Mutations in a nanobody modelled against a phage protein

The target is a phage protein, or possibly one domain of it: MNNQHEAIEKATDNQITIAMRPVYIITGANRAYLSERSALNKLANILTEREFHKEGIETNYEGEQCELENGTVAFKRGEPTEHFMDRKEAKLTELQERLKQERNIEQLQKEYAKAVAKYDDAEKEADRLYYELNNALNNK

The starting nanobody, numbered sequentially along its chain, is: QVQLVESGGGLVQPGGRLRLSCAASGFSVDDADMQWYRQSPGTERELVAAINGDSGIIDYGDSVKGRFTISRDNAKTTVYLEMNSLKPEDTATYYCSARWGEWDYWGRGTQVTVSS

Folding the sequences together gives this model.
Amino acid sequence: MNNQHEAIEKATDNQITIAMRPVYIITGANRAYLSERSALNKLANILTEREFHKEGIETNYEGEQCELENGTVAFKRGEPTEHFMDRKEAKLTELQERLKQERNIEQLQKEYAKAVAKYDDAEKEADRLYYELNNALNNK
Amino acid sequence: QVQLVESGGGLVQPGGRLRLSCAASGFSVDDADMQWYRQSPGTERELVAAINGDSGIIDYGDSVKGRFTISRDNAKTTVYLEMNSLKPEDTATYYCSARWGEWDYWGRGTQVTVSS
Repeated sequence: MNNQHEAIEKATDNQITIAMRPVYIITGANRAYLSERSALNKLANILTEREFHKEGIETNYEGEQCELENGTVAFKRGEPTEHFMDRKEAKLTELQERLKQERNIEQLQKEYAKAVAKYDDAEKEADRLYYELNNALNNK
Repeated sequence: QVQLVESGGGLVQPGGRLRLSCAASGFSVDDADMQWYRQSPGTERELVAAINGDSGIIDYGDSVKGRFTISRDNAKTTVYLEMNSLKPEDTATYYCSARWGEWDYWGRGTQVTVSS
């Protein structure tokens, strides 16, 4: 039991702990995301970059470039353009609205199932009472 | 200093296979987004495959899905591209790229030619 504690937790006085939790995985992304908001923001960025690439529009202002002594080229990207940011924010809003719609559908499905169950229960009770009533009337 | 060196290119017949290597130094490949791009004369560079250094999540270009596999060996600080079922359309200079910190780094490229 005691030897099963993770060493990193002990070495850091539990300032680092190990937890298992769901994460968001995004096609085309370079990491897993811990929140829905950050995942949607990243997806919006990716989708907008793809659109700009297809349209031949620059996503960033001019960056910096240099060639290292070993022949490797290093490039530092400039800031995203206002045009890119505007379109990305519109895409993010669109994704958020679609998510809201899907959640509303899921909630309505749950509510409908509950209503159907109540209706079925009421129908069964009515059937039982109808049978009992008929029996009572026939034995008179 | 950051360095990226591609190797493994060459001439191969259609249907053949090749394995490209990208040796990285000056950083750990699990700290960077590692990518393979390719370019034919008169065309723009095309993403072939990418692997996230932190999560290990992989993405492929549509034209190579199912035929190419990207992988990495963190102990050797090397990223690989296994290329199978090669077609003449795969002929290009293949570049290793790393996004690390605020910079994107590019190697000098290795030539792959697929021809009878």

All structures and binding outcomes described here are computed predictions, not measurements.

Step 1 makes R99K in the binder's CDR3, and computed binding stays about the same. R99 lies against target R77, a residue of like charge, whereas the lysine finds no lasting partner. The arginine apparently contributes little in this pose, and the starting design remains the current lead.

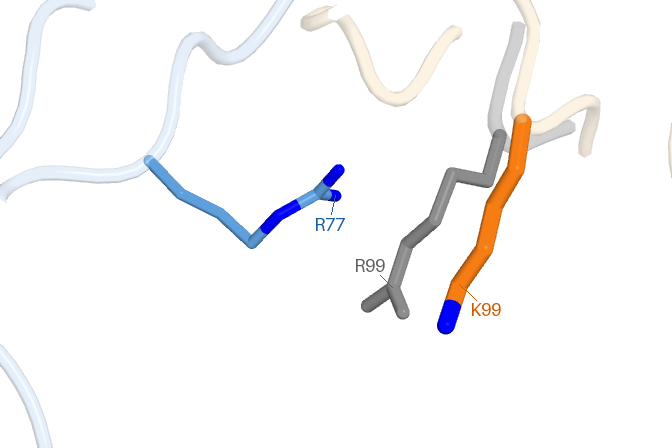
R99K near target R77, with the old side chain in gray, the new one in orange and target residues in blue. Each close-up shows one of several predicted models, with close polar atoms joined by dashes; the text follows the consensus of the predictions, so the two can differ.

Step 2 combines D33P in CDR1 with R99F and Y105R in CDR3, giving a large predicted loss. The variant cannot be placed reliably on the target. Binder D33 has no steady partner to lose, but Y105 rests on target strand residues T72 and A74, a small, uncharged surface that may suit a ring better than arginine. Proline could also distort CDR1, so the cause is unresolved.

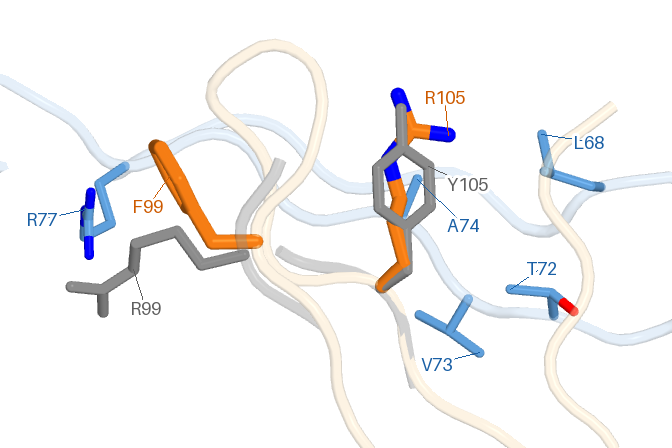
Y105R and R99F overlaid on the earlier pose, with target L68, T72, V73, A74 and R77.

Step 3 pairs N52D in CDR2 with R99Y, and predicted binding is essentially unchanged. Binder residue 52 leaves target N30 for a salt bridge with K42 and contact with I46, though it also nears the like charge of E49. Y99 still lies against target R77. New CDR2 contacts may be offset by those that binder Q3 and L4 lose with target N70 and T72. Neither mutation is kept.

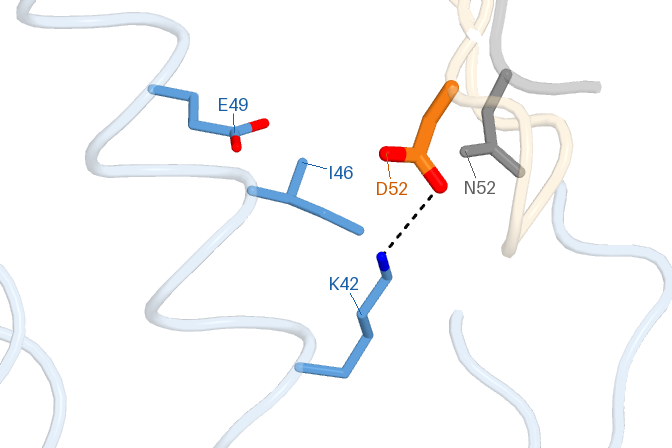
N52D with target K42, I46 and E49, the old binder overlaid on the new pose.

In step 4, W103S in CDR3 makes computed binding go down. The tryptophan covers target A74, F75 and K76, and with serine the pose becomes uncertain. A small polar side chain probably cannot replace the broad ring on this strand.

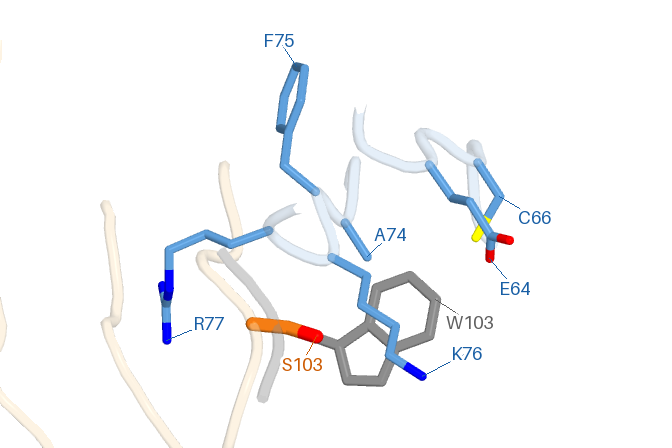
W103S with target E64, C66 and A74 to R77.

Step 5 introduces N52Q and S55K in CDR2, and the variant is predicted to bind much more tightly. The longer Q52 lies against target helix residue R50 instead of N30. S55 only grazes the target, and K55 has no stable contact. Binder D54 now forms a backbone hydrogen bond with target A29 and touches N30, while W103 gains a backbone hydrogen bond to target R77. The benefit may come from this reseating, though neither mutation is tested alone. Both enter the current lead.

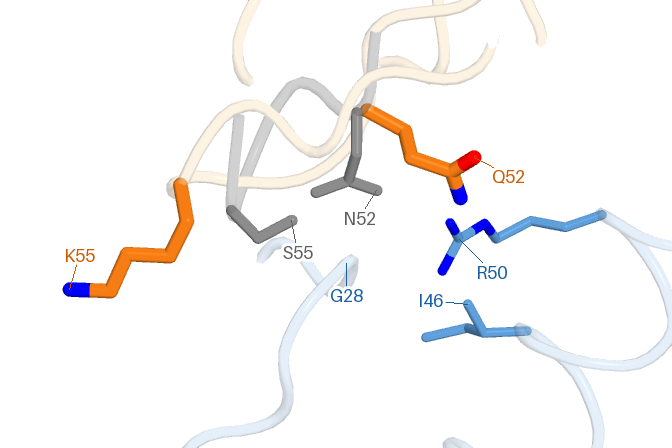
N52Q and S55K with target G28, I46 and R50, the old binder overlaid on the new pose.

Step 6, R99W, brings a large predicted loss and leaves no dependable pose. In the current lead, unlike the starting design, binder R99 forms a salt bridge with target E49 as well as lying against R77. Tryptophan cannot supply that charge pair, which may explain the result.

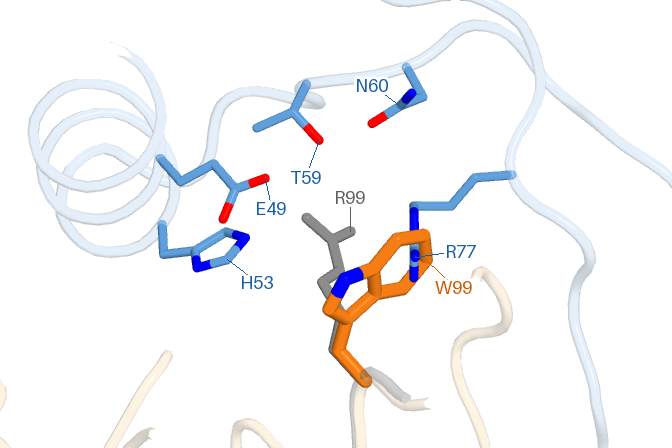
R99W overlaid on the earlier pose, with target E49, H53, T59, N60 and R77.

With G53K in CDR2 and R99S in step 7, computed binding falls sharply. S99 gives up the bridge to target E49 and only brushes R77. Binder K53, like the glycine, hardly meets the target loop around N30, but its neighbours Q52 and D54 lose their hold on target R50, A29 and N30. Either mutation could be responsible.

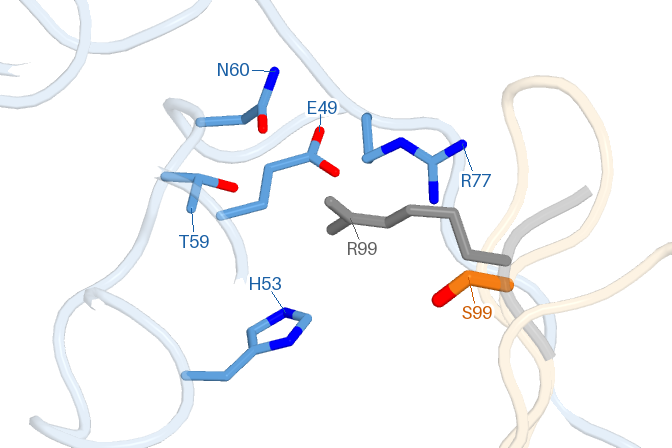
R99S with target E49, H53, T59, N60 and R77.

Step 8 tests R99H, which is predicted to bind much more weakly. No reliable pose emerges. Histidine is shorter than arginine and mostly uncharged at neutral pH, so it is probably a poor partner for target E49.

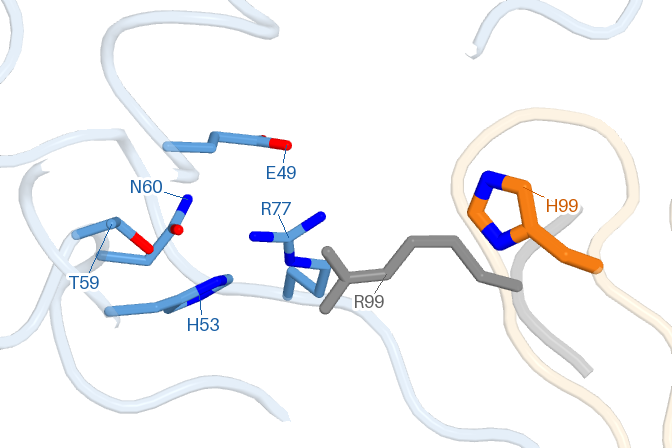
R99H with target E49, H53, T59, N60 and R77.

Step 9 makes G101A and Y105E in CDR3, and a large predicted loss follows, with the binder's placement uncertain. The backbone of G101 hydrogen-bonds to target R77, possibly in a conformation that alanine disfavors. Glutamate, meanwhile, substitutes a charge for the ring on target T72 and A74. The two effects cannot be separated.

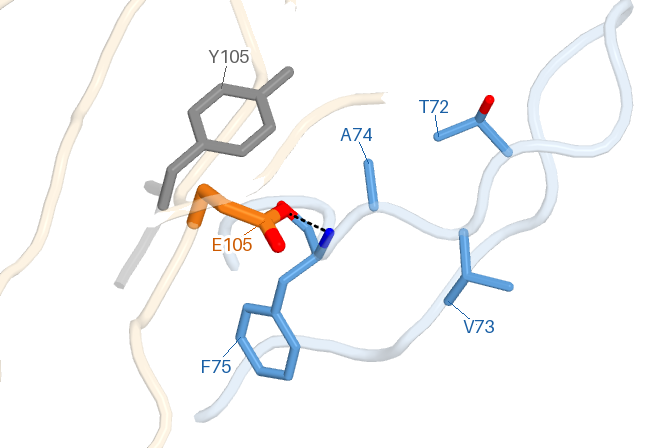
Y105E with target T72, V73, A74 and F75.

Step 10 combines D31Y in CDR1 with G53N and R99I, and computed binding drops steeply. Binder D31 and G53 have only glancing contact with the target loop around N30, whereas isoleucine removes the charge that pairs with target E49. That is a plausible cause, but the modelled complex is too uncertain to confirm it.

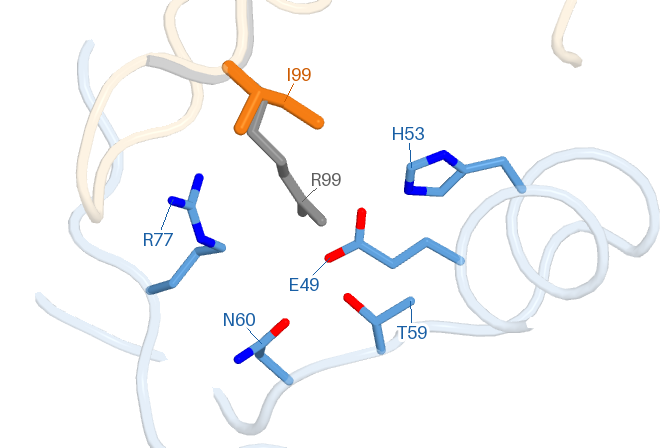
R99I overlaid on the earlier pose, with target E49, H53, T59, N60 and R77.

In step 11, D31N and W103Q together are predicted to bind far more weakly, and no pose is well defined. D31N is a modest change at the edge of the interface. Binder W103, by contrast, now spans target C66, A74, F75 and K76, so in light of step 4 the missing ring is the likelier cause.

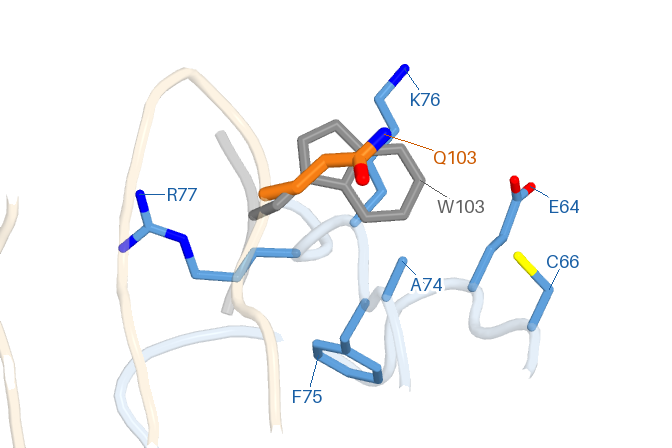
W103Q with target E64, C66 and A74 to R77.

Step 12 pairs A32R in CDR1 with Q52L, for a large predicted loss and no trustworthy pose. Binder A32 just reaches target N30, and arginine may be too bulky there. Leucine removes the polar amide beside target R50. Either change could unsettle the loops.

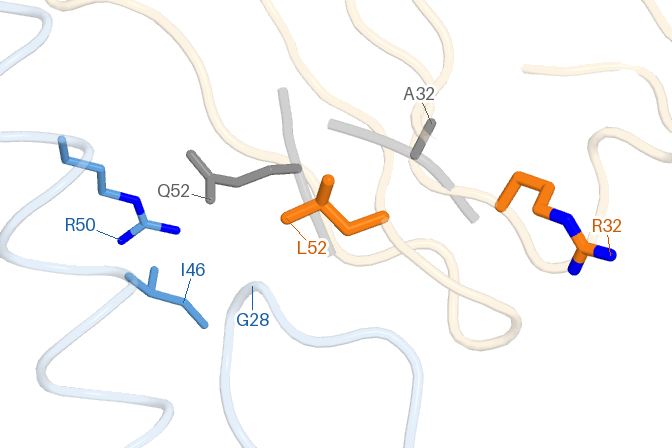
Q52L and A32R with target G28, I46 and R50.

Step 13 makes D33E and R99E, and computed binding goes far down. Binder D33 already sits near the like charge of target E49. The mutations keep that acid and turn the salt-bridge partner of E49 into another, so repulsion is a reasonable inference, although the variant has no settled pose.

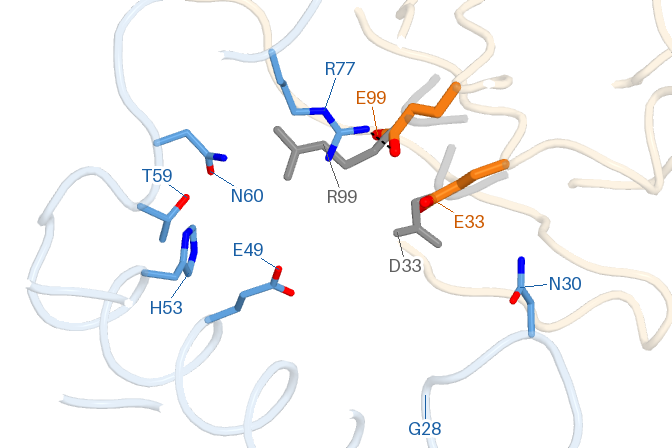
R99E and D33E with target G28, N30, E49, H53, T59, N60 and R77.

Step 14 combines G53R and I57W in CDR2 with R99W, and the result is a predicted loss. Binder R53 reaches target N30, and residue 57 moves from target T27 and G28 to R50. W99 lies against target R77 without the bridge to E49, and binder D54 loses its contacts with target A29 and N30. The loss is smaller than for R99W alone, suggesting that the CDR2 changes partly compensate.

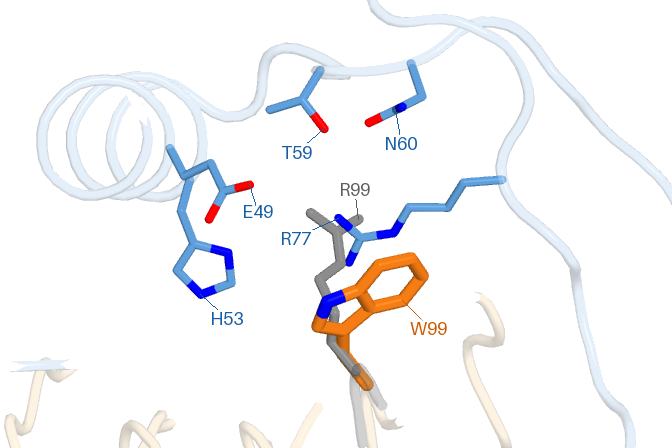
R99W with target E49, H53, T59, N60 and R77.

Step 15 introduces D33Y, I57V and Y105F, producing a predicted gain. Binder Y33 removes the acid near target E49, and both touches and hydrogen-bonds to target H53. V57 keeps the contact with target T27 and G28, and F105 that with T72 and A74, so the hydroxyl appears dispensable. Binder R99 adds a hydrogen bond to target T59, while Q52 slips off target R50. Charge relief is an attractive explanation, but no mutation is isolated. All three pass into the current lead.

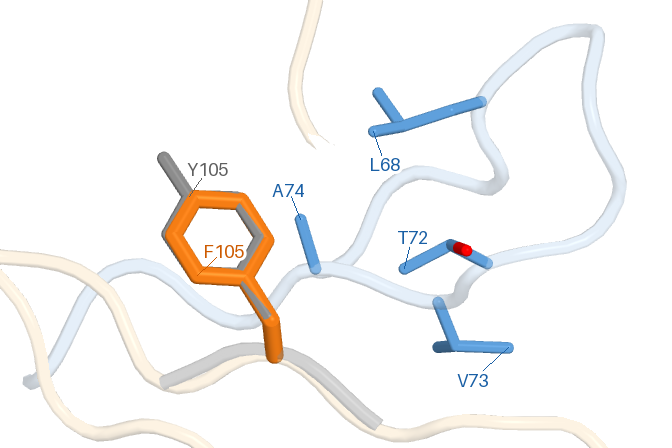
Y105F with target L68, T72, V73 and A74.

Step 16 alters CDR3 with R99Q, G101W and D104Y, and the variant is predicted to bind much more weakly. Its position on the target is unresolved. The mutations remove the salt bridges from binder R99 to target E49 and from binder D104 to target R77, and put a bulky ring where the glycine backbone meets R77. Any of these could be costly.

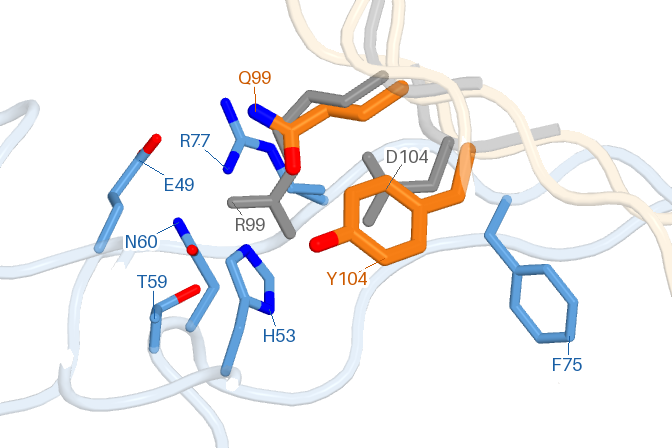
D104Y and R99Q with target E49, H53, T59, N60, F75 and R77.

In step 17, Y33V makes computed binding go up. Valine gives up the tyrosine's contacts with target H53 and only skims E49. Binder R99 now hydrogen-bonds to target H53, Q52 returns to target R50, and binder D59 meets target K54. A small, neutral residue may leave room for these neighbours to settle against the helix. The mutation is kept.

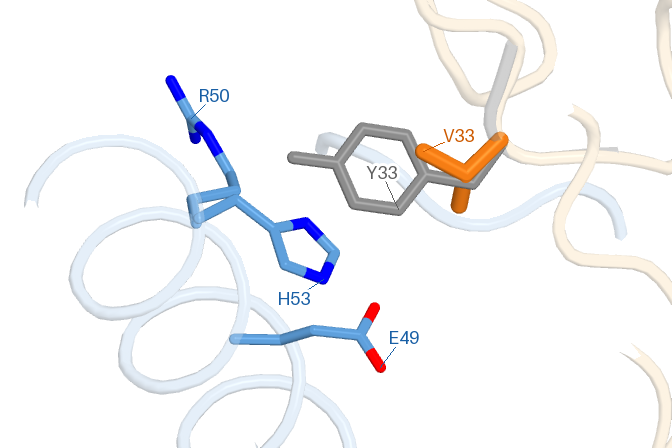
Y33V with target E49, R50 and H53.

This last variant is the best overall. It carries D33V, N52Q, S55K, I57V and Y105F, has a confidently modelled interface, and is predicted to bind much more tightly than the starting design.

Its sequence is: QVQLVESGGGLVQPGGRLRLSCAASGFSVDDAVMQWYRQSPGTERELVAAIQGDKGVIDYGDSVKGRFTISRDNAKTTVYLEMNSLKPEDTATYYCSARWGEWDFWGRGTQVTVSS

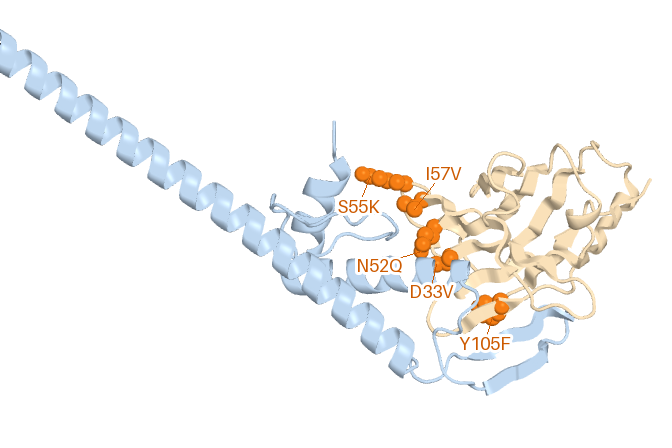
The final complex, with the target in pale blue, the binder in pale orange and side chains that differ from the start as orange spheres.

The predictions favor a binder that pairs with the target strand, through backbone hydrogen bonds from binder D104 and W106 to target F75 and V73. Alongside these, they favor tryptophan at binder position 103 over target C66 and A74 to K76, an aromatic ring at 105 over target T72 and A74, and acids at 102 and 104 facing target K76 and R77. Glycine at 101 is retained, though never varied alone.

At the target helix, the predictions favor arginine at binder position 99 once it bridges to target E49, with a small, neutral side chain at 33. In CDR2, the favored arrangement has Q52 and D59 against target R50, D54 against target A29 and N30, and a small aliphatic residue at 57 on target T27 and G28. The changes to avoid are losing the ring at binder 103 and putting a neutral or acidic residue in place of the bridging R99. Charge at 105 and added bulk at 32, 53 or 101 also accompany predicted losses, but only in combination with other mutations.